The target is a CdiI immunity protein domain-containing protein from an unclassified Amycolatopsis.

Target sequence: MPMSRHFEDFLTAYCAAEEDLTDTAKILRQHPDSELAQRVRAEIDTVISDRLLTLDDARRLMSRTFRTPAEAAEWLAARRVEWFGP

Starting antibody Fv, with heavy and light chains each numbered sequentially: VH: EVKLVESGGGLGQPGGSLRLSCATSGFKNRRATVNWARQPPGKALEWLGFIRFRPLRGTTEYSASVKGRFTISRDNSQGILYLQMNTLRAEDSATYYCARDLFGPLAYWGQGTSVTVSS VL: DVLMTQTPLSLPVSLGDQASISCRFSQSLVDSRFKSFVEWYLQKSGQSPKLLIYKFPPGDSGVPDRFSGSGSGTDFTLKISRVEAEDLGVYYCFQNGHLPYTFGGGTKLEIK

The two are predicted to dock like this:
Amino acid sequence: MPMSRHFEDFLTAYCAAEEDLTDTAKILRQHPDSELAQRVRAEIDTVISDRLLTLDDARRLMSRTFRTPAEAAEWLAARRVEWFGP
Amino acid sequence: EVKLVESGGGLGQPGGSLRLSCATSGFKNRRATVNWARQPPGKALEWLGFIRFRPLRGTTEYSASVKGRFTISRDNSQGILYLQMNTLRAEDSATYYCARDLFGPLAYWGQGTSVTVSS
Amino acid sequence: DVLMTQTPLSLPVSLGDQASISCRFSQSLVDSRFKSFVEWYLQKSGQSPKLLIYKFPPGDSGVPDRFSGSGSGTDFTLKISRVEAEDLGVYYCFQNGHLPYTFGGGTKLEIK
């Protein structure tokens, strides 16, 4: 099951290599009840656990390169902790 | 401060063409999918299609009612999108809106531009 | 394509009434991995549609607490606990889970 188009758009808009991820983290932490935060929170665990962020998607969506799907999932798991806490 | 402004509406002829513009500004992050929708006078809203950012290959999608006749594009200028309307029909008479897609929800809408196709 | 039925088409009310608007879909708009793919919009006369039951940082305004959305599977409901004059207009549901995306036919909330 692939990532939703909505989660793909989130990765492109807020997580691309040229974006300031500290700004992304501030937005999500400061507005946890926002539709943005709730939609990201709802899908991100599945994306991590099922390793839905493929190497091609990371390059295509974010201009980021990973060696394995597990590495991409670990990167995203670190972001989840930064955004929403453990 | 987020703003979308449609322009280019007016009177068209059946079988003719019009090009609408959607100027965007005030976005901290310009990497957003933009949708087009329309509303014929006194009728319901109709989703027409969207264009995604270039990292998503600039992918477009269209409703069946306009596929093959309308084209959504982004020009080389930042923040301007187009709806190219070809093979116009009377049924295309409507107010046309562009809206910023925030991961599904259409959170920001322009004021609309009116298109009338004479019968 | 996902077929959608929005009811009622017209909803006459008195101020202070409770109002309920429904959308039903031919396919589920809920995924166990995702939030609902259904949103509600209000369009007041002469204005652009405005997203309801939504908060987006920064610069977005919230909607009053008297609005609530609910639903599961194929059936979704927007409720207004006590209708105020500013709530009058045409309500649309919108699905963005399946291409092509679709709006409902609209519900006009108006004074009796």
């Amino acid at each position: 099951m692939p990532m939703s188009r909505h989660f793909e758009d989130f990765l492109t808009a807020y997580c691309a290599a040229e974006e300031d991820l500290t700004d992304t983290a501030k937005i999500l932490r400061q507005h946890p009840d926002s539709e943005l935060a709730q939609r990201v929170r709802a899908e991100i665990d599945t994306v991590i656990s099922d390793r839905l962020l493929t190497l091609d998607d990371a390059r295509r969506l974010m201009s980021r390169t990973f060696r394995t799907p597990a590495e991409a999932a670990e990167w995203l798991a670190a972001r989840r902790v930064e955004w929403f806490g453990p | 401060e987020v703003k979308l402004v449609e322009s280019g509406g007016g009177l068209g002829q059946p079988g003719g063409s019009l090009r609408l513009s959607c100027a965007t500004s005030g976005f901290k992050n310009r990497r957003a999918t933009v949708n087009w929708a329309r509303q014929p006078p006194g009728k319901a809203l109709e989703w027409l299609g969207f264009i995604r950012f270039r990292p998503l290959r600039g992918t477009t999608e269209y409703s069946a009612s306009v596929k093959g006749r309308f084209t959504i594009s982004r020009d080389n200028s930042q923040g301007i999108l187009y709806l190219q309307m070809n093979t116009l029909r009377a049924e295309d008479s409507a107010t046309y809106y562009c809206a910023r897609d925030l991961f599904g929800p259409l959170a920001y809408w322009g004021q609309g531009t009116s298109v009338t196709v004479s019968s | 394509d996902v077929l959608m039925t929005q009811t009622p088409l017209s909803l006459p009310v008195s101020l202070g009434d409770q109002a309920s608007i429904s959308c039903r879909f031919s396919q589920s708009l809920v995924d166990s991995r995702f939030k609902s793919f259904v949103e509600w919009y209000l369009q007041k006369s002469g204005q652009s549609p405005k997203l309801l039951i939504y908060k987006f940082p920064p610069g977005d305004s919230g909607v009053p607490d008297r609005f609530s959305g609910s639903g599961s599977g194929t059936d979704f409901t927007l409720k207004i606990s006590r209708v105020e004059a500013e709530d009058l207009g045409v309500y649309y549901c919108f699905q963005n889970g399946h291409l092509p995306y679709t709006f409902g036919g609209g519900t006009k909330l108006e004074i009796k």

All structures and binding outcomes described here are computational predictions, not measurements.

## Candidate 1

Light p.Arg33Asn, placed in the starting sequence, shifts predicted binding unfavorably. In CDR-L1, the arginine lies against target Met1 and Thr46, which a shorter asparagine may not reach. The candidate cannot be placed reliably, so its contacts are unknown.

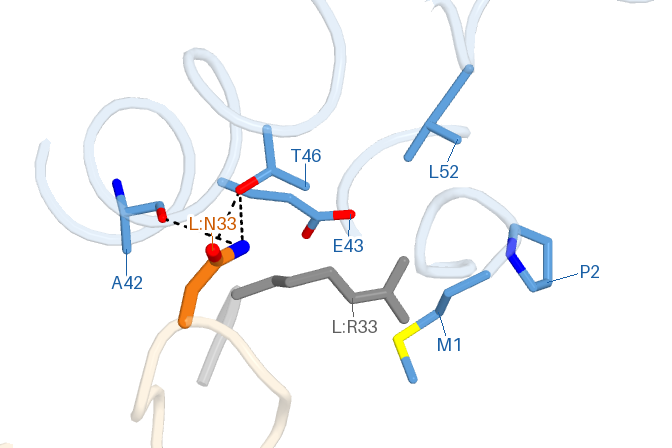
Light p.Arg33Asn near target Met1 and Thr46, with the old side chain gray, the new one orange and target residues blue. Dashes in these pictures mark polar contacts in a single prediction; the description keeps to bonds found in a majority of the models.

## Candidate 2

With heavy p.Asn29Tyr + p.Arg57Tyr, the binder is predicted to bind about as strongly as the parent sequence, which is retained. Heavy Asn29 in CDR-H1 touches target Ala13 and hydrogen-bonds to its backbone, while heavy Arg57 in CDR-H2 has no stable contact. Neither tyrosine engages the target, suggesting that the Ala13 bond is dispensable.

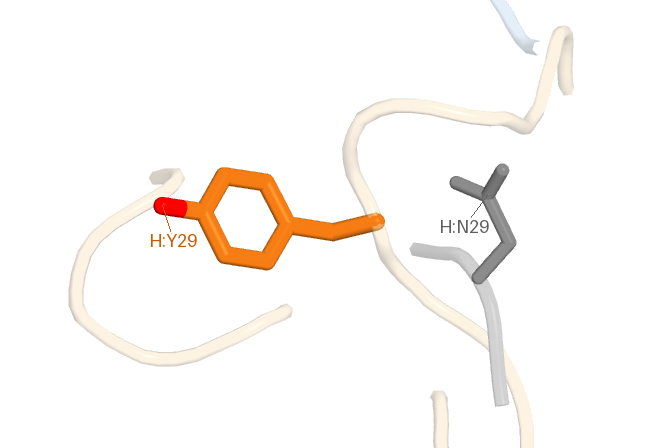
Heavy p.Asn29Tyr, with the old binder overlaid on the new pose and no target residue close enough to draw.

## Candidate 3

Light p.Phe34Gly + p.Lys35Asn is predicted to be highly detrimental to binding. In the parent sequence, the phenylalanine rests on target Ser4 and Glu43, and the lysine forms a salt bridge with Glu35 and a hydrogen bond with Gln38. Removing both a ring and a charge from CDR-L1 leaves the pose uncertain, and their effects cannot be separated.

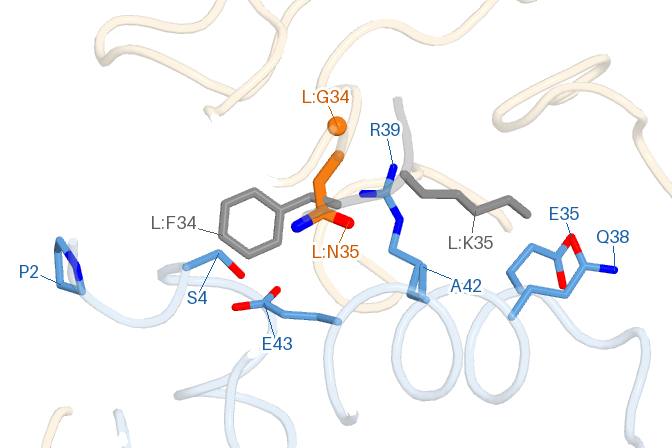
Light p.Phe34Gly + p.Lys35Asn near target Ser4, Glu35, Gln38 and Glu43.

## Candidate 4

After heavy p.Thr33Val, the binder is expected to lose affinity. This CDR-H1 threonine hydrogen-bonds to target Asp9. Valine is similar in size but has no hydroxyl, so the missing bond is the likely cause, although no dependable pose emerges.

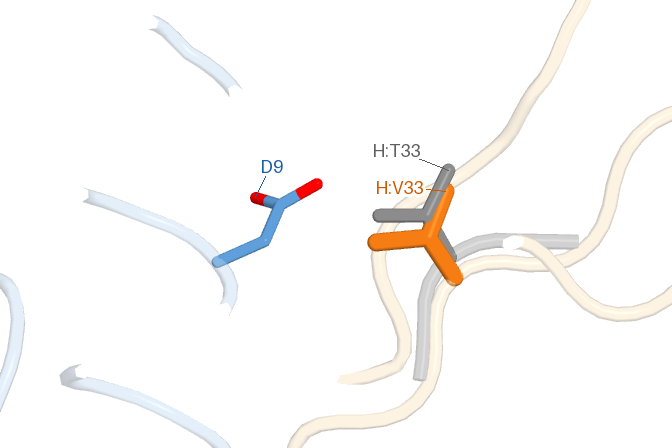
Heavy p.Thr33Val overlaid on the earlier design's pose, beside target Asp9.

## Candidate 5

Heavy p.Arg31Glu + light p.Phe34Thr shifts predicted binding sharply for the worse. The CDR-H1 arginine forms a salt bridge with target Glu18, which a glutamate would probably repel. The light-chain mutation also removes the ring from target Ser4 and Glu43. The pose is unresolved, and either change could be responsible.

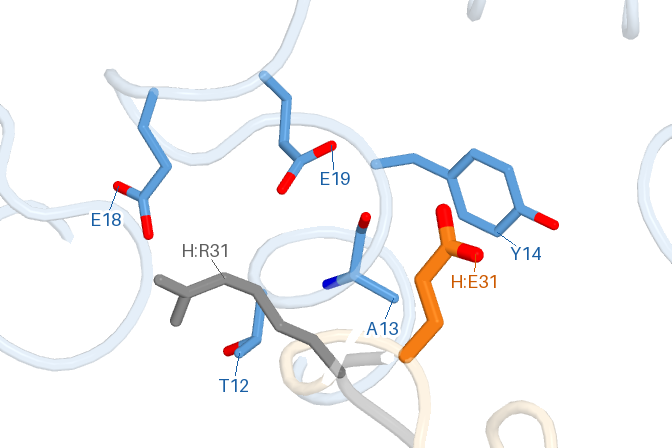
Heavy p.Arg31Glu overlaid on the earlier design's pose, near target Glu18 and Glu19.

## Candidate 6

With heavy p.Phe103Ala, the binder is predicted to bind far more weakly than the parent sequence. This CDR-H3 ring sits among target His6, Asp9, Phe10, Ala13, Tyr14 and Leu36. A methyl group cannot fill that largely hydrophobic space, and the candidate has no reliable pose, suggesting that the ring anchors the interface.

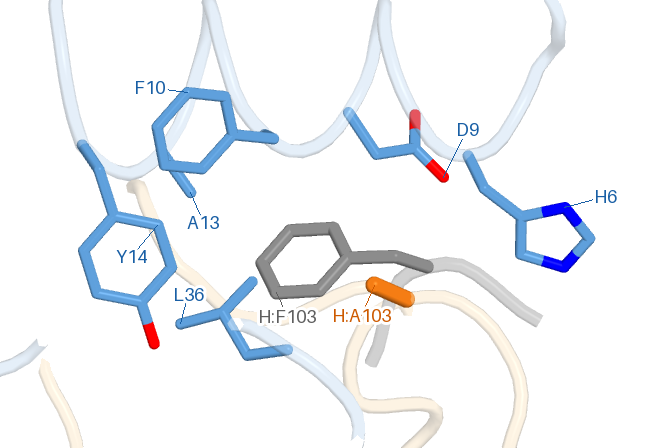
Heavy p.Phe103Ala among target His6, Phe10, Tyr14 and Leu36.

## Candidate 7

Heavy p.Leu56Val + heavy p.Pro105Met + light p.Leu99Val is predicted to be highly beneficial, and this candidate becomes the parent sequence. In CDR-H3, the proline touches only target Arg39, whereas the longer, flexible methionine also reaches Glu35. The valines make lighter contact than the leucines did: heavy Val56 grazes target Arg60 and Leu61, and light Val99 grazes Arg5.

Nearby, heavy Leu102 gains contact with target Tyr14 and Leu36, and heavy Phe103 trades Asp9 and Tyr14 for Phe7. Heavy Arg52 no longer sits close to the like charge of target Arg5. Better CDR-H3 packing and less repulsion may explain the gain, but no single mutation can be credited.

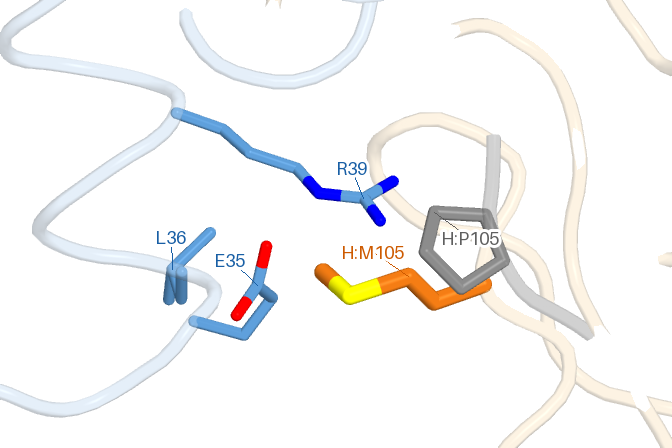
Heavy p.Pro105Met beside target Glu35, Leu36 and Arg39.

## Candidate 8

After light p.Lys55Thr, predicted affinity is on a par with the parent sequence, which is kept. The CDR-L2 lysine forms a salt bridge with target Asp33 and a backbone hydrogen bond with Glu35, while threonine only brushes this stretch. A new salt bridge between heavy Arg30 and target Glu18 may compensate.

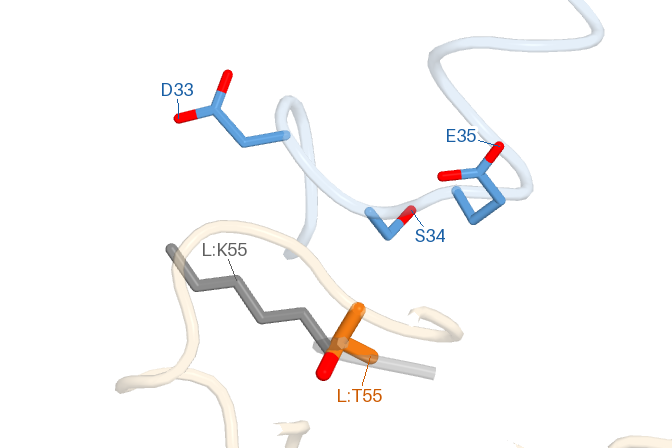
Light p.Lys55Thr beside target Asp33, Ser34 and Glu35.

## Candidate 9

Heavy p.Pro55Asn shifts predicted binding favorably and is carried forward. The CDR-H2 proline has no lasting contact, whereas asparagine lies against target Arg60 and forms hydrogen bonds with it that involve the backbone. Replacing proline frees a backbone NH and adds a polar side chain, which may let the loop settle here. Heavy Arg57 also gains a salt bridge with target Asp56, and heavy Arg30 one with Glu18.

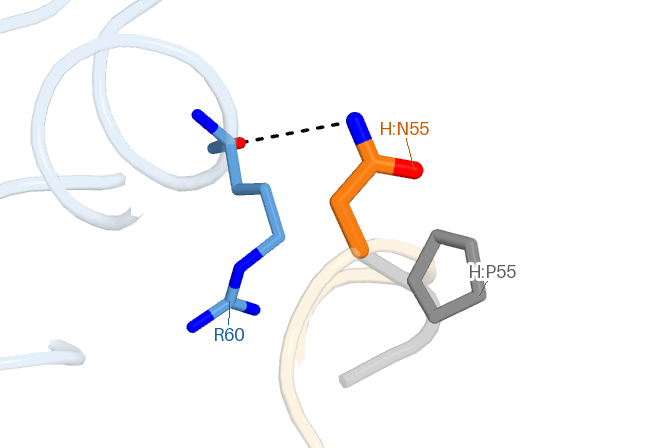
Heavy p.Pro55Asn beside target Arg60.

## Candidate 10

With heavy p.Leu102Asp + light p.Asn96Ser, the binder is predicted to bind more strongly, and it becomes the parent sequence. In CDR-H3, aspartate replaces nonpolar contact with target Tyr14 by a hydrogen bond, plausibly to its hydroxyl. In CDR-L3, the smaller serine keeps hydrogen bonding to target His6 but gives up packing there and a backbone bond to Arg5.

CDR-H1 also gains contacts: heavy Phe27 with target Asp23 and Ile27, and heavy Lys28 with Tyr14. Heavy Asn55 loses its packing against target Arg60. The benefit belongs to the pair of mutations.

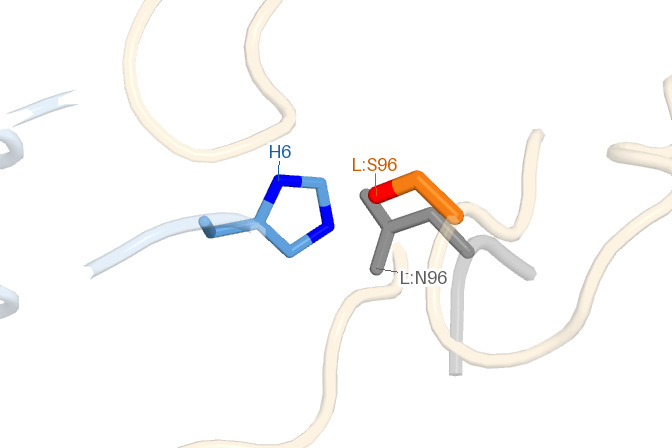
Light p.Asn96Ser beside target His6.

## Candidate 11

Heavy p.Phe103Pro + light p.Phe56Tyr is predicted to be very detrimental. Proline still touches target His6 and Phe10 and keeps the backbone bond to Arg39, but loses the ring's packing against Phe7, Leu36, Arg39 and Val40. In CDR-L2, tyrosine exchanges contact with target Leu36 for a hydrogen bond to Tyr14. Given the alanine result, an underfilled pocket at heavy 103 is the likelier cause, though the tyrosine may contribute.

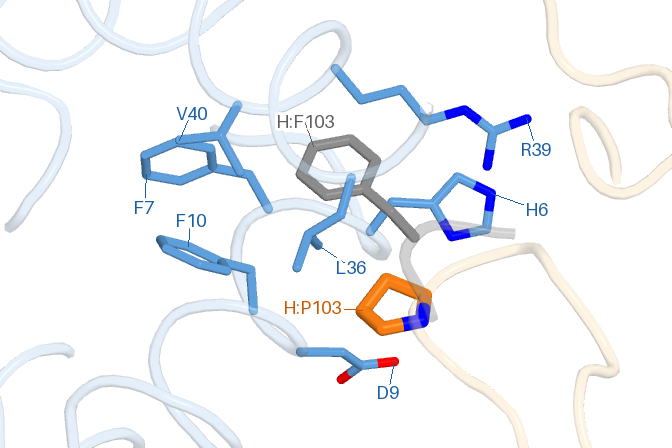
Heavy p.Phe103Pro among target His6, Phe7, Phe10, Leu36 and Val40.

## Candidate 12

After heavy p.Arg31Lys + p.Ala32Met + p.Arg52Gly, the binder is expected to lose affinity. Heavy Lys31 keeps the salt bridge to target Glu18 and adds one to Glu19, and heavy Met32 packs against Ala13 and Tyr14, where alanine barely reached Ala13. Glycine, however, removes the CDR-H2 arginine's salt bridges to target Glu8 and Asp9. Leaving these acids unpaired plausibly outweighs the new contacts, although this mutation is not tested alone.

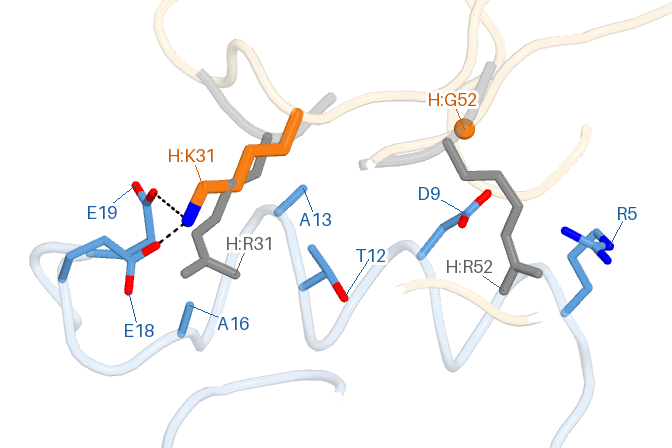
Heavy p.Arg31Lys + p.Arg52Gly near target Arg5, Asp9, Glu18 and Glu19.

## Candidate 13

Heavy p.Arg31Asn leaves predicted binding about where it was, and the parent sequence stands. Arginine spans target Thr12, Ala13, Ala16 and Glu18 and bonds to the Leu61 backbone. Asparagine covers less but hydrogen-bonds to Glu18 and the Thr12 backbone, so a neutral polar group appears able to replace the charge.

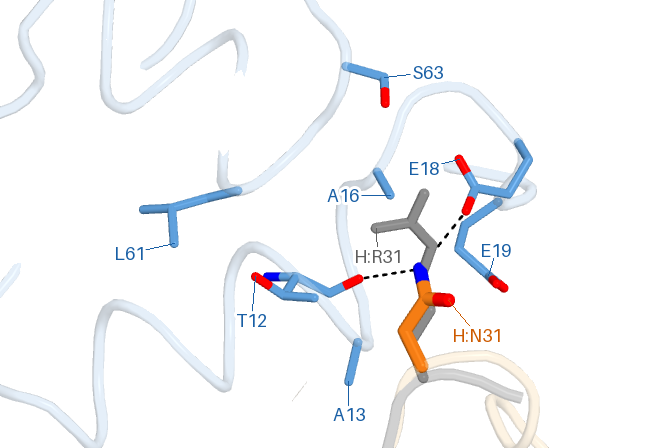
Heavy p.Arg31Asn near target Thr12, Glu18 and Leu61.

## Candidate 14

With heavy p.Arg31Val + light p.Phe34Lys, the binder is predicted to bind far more weakly. Neither new residue holds a contact. Valine, unlike asparagine, cannot hydrogen-bond to target Glu18, and lysine loses the ring's packing against target Glu43 without forming a salt bridge. Either loss may matter.

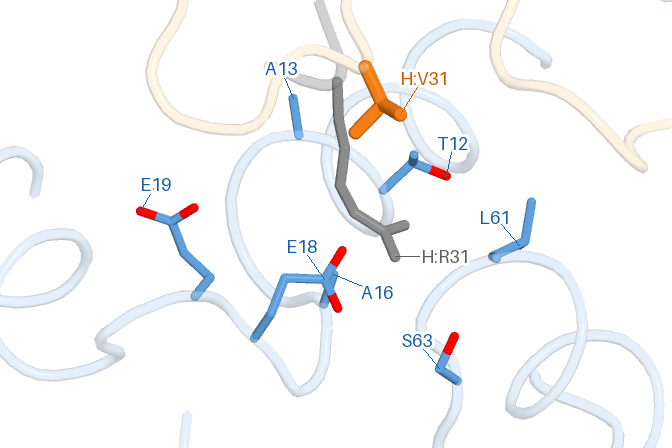
Heavy p.Arg31Val near target Thr12, Glu18 and Leu61.

## Candidate 15

Light p.Arg33Asn + p.Phe34Gly is predicted to be detrimental. The arginine lies along target Met1 and Thr46 and hydrogen-bonds to the Pro2 backbone, whereas asparagine only skims Ala42, Glu43 and Thr46. Glycine loses the ring's contact with target Glu43. As in candidates 1 and 3, CDR-L1 seems to need large side chains to reach this surface.

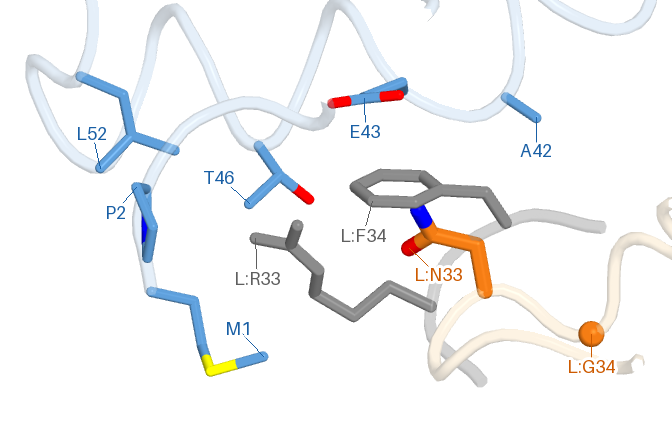
Light p.Arg33Asn + p.Phe34Gly near target Met1, Pro2, Glu43 and Thr46.

## Candidate 16

After heavy p.Lys28Val + light p.Lys35Tyr, a loss in affinity is expected. Valine packs against target Ala13 and Tyr14 but forfeits the lysine's salt bridge to Glu19 and hydrogen bond to the Asp20 backbone. Light Tyr35, replacing a lysine that now has no stable contact, hydrogen-bonds to target Ser4 and Glu43 and touches Arg39. These gains apparently fail to offset the CDR-H1 losses, which include heavy Arg31's bond to target Leu61.

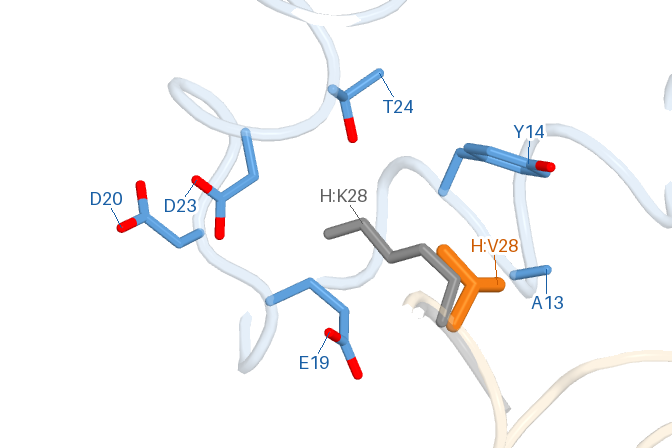
Heavy p.Lys28Val near target Tyr14, Glu19 and Asp20.

## Candidate 17

Light p.Tyr54Leu + p.Pro57Ser shifts predicted binding unfavorably. The framework tyrosine only grazes target Glu35, while the CDR-L2 proline packs against Ile27 and His31. Neither replacement keeps a contact, and light Phe56 loses target Leu36. The proline's rigid, nonpolar ring may support this loop's fit, though the mutations are not separated.

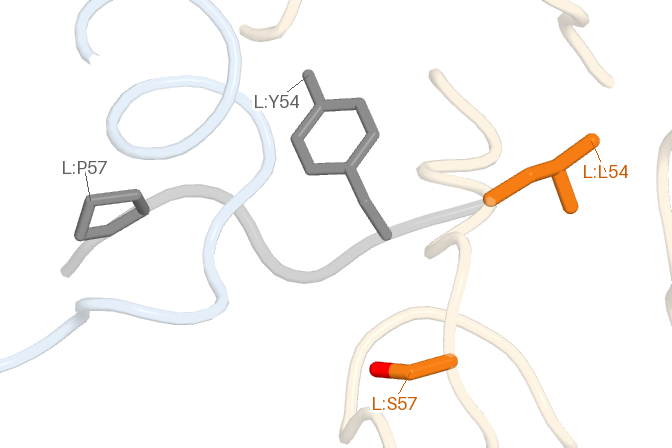
Light p.Tyr54Leu + p.Pro57Ser, with the old binder overlaid on the new pose and no target residue close enough to draw.

## Best design

Candidate 10 is the best overall, with a confidently modelled interface and far stronger predicted binding than the start. It carries heavy p.Pro55Asn + p.Leu56Val + p.Leu102Asp + p.Pro105Met and light p.Asn96Ser + p.Leu99Val.

Final sequence: VH: EVKLVESGGGLGQPGGSLRLSCATSGFKNRRATVNWARQPPGKALEWLGFIRFRNVRGTTEYSASVKGRFTISRDNSQGILYLQMNTLRAEDSATYYCARDDFGMLAYWGQGTSVTVSS VL: DVLMTQTPLSLPVSLGDQASISCRFSQSLVDSRFKSFVEWYLQKSGQSPKLLIYKFPPGDSGVPDRFSGSGSGTDFTLKISRVEAEDLGVYYCFQSGHVPYTFGGGTKLEIK

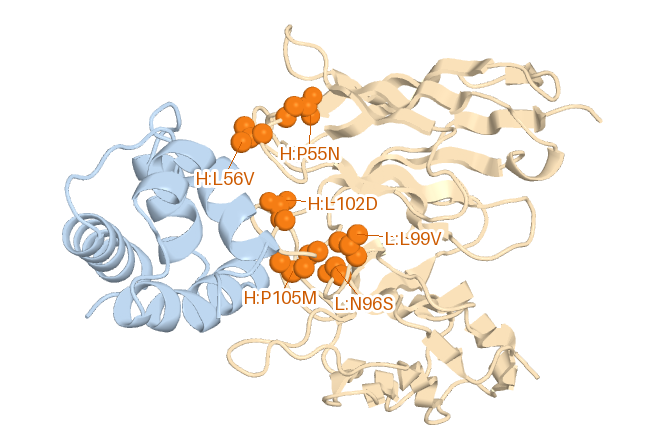
The whole final complex, with the target pale blue, the binder pale orange and side chains that differ from the start as orange spheres.

## What the target wants

The predictions favor a large hydrophobic side chain at heavy 103, filling the pocket lined by target His6, Phe7, Phe10, Leu36 and Val40. Beside it, the best design places heavy Met105 along target Glu35, Leu36 and Arg39, with heavy Asp102 bonding to Tyr14 and light Ser96 to His6, although each arrives with other mutations. Asparagine is favored over proline at heavy 55, even though its contacts with target Arg60 do not persist in the final model.

The target's acidic residues appear to want hydrogen-bond donors or positive charges: heavy Thr33 for Asp9, heavy Arg52 for Glu8 and Asp9, heavy Lys28 for Glu19, and arginine or asparagine at heavy 31 for Glu18. On the light chain, the predictions favor keeping the long Arg33 and, on evidence from combined mutations only, the rings of Phe34 and Pro57.

They disfavor shrinking heavy Phe103 or these light-chain side chains, and putting nonpolar or acidic residues against the target's acids. Additional contacts do not necessarily repay the loss of an established one.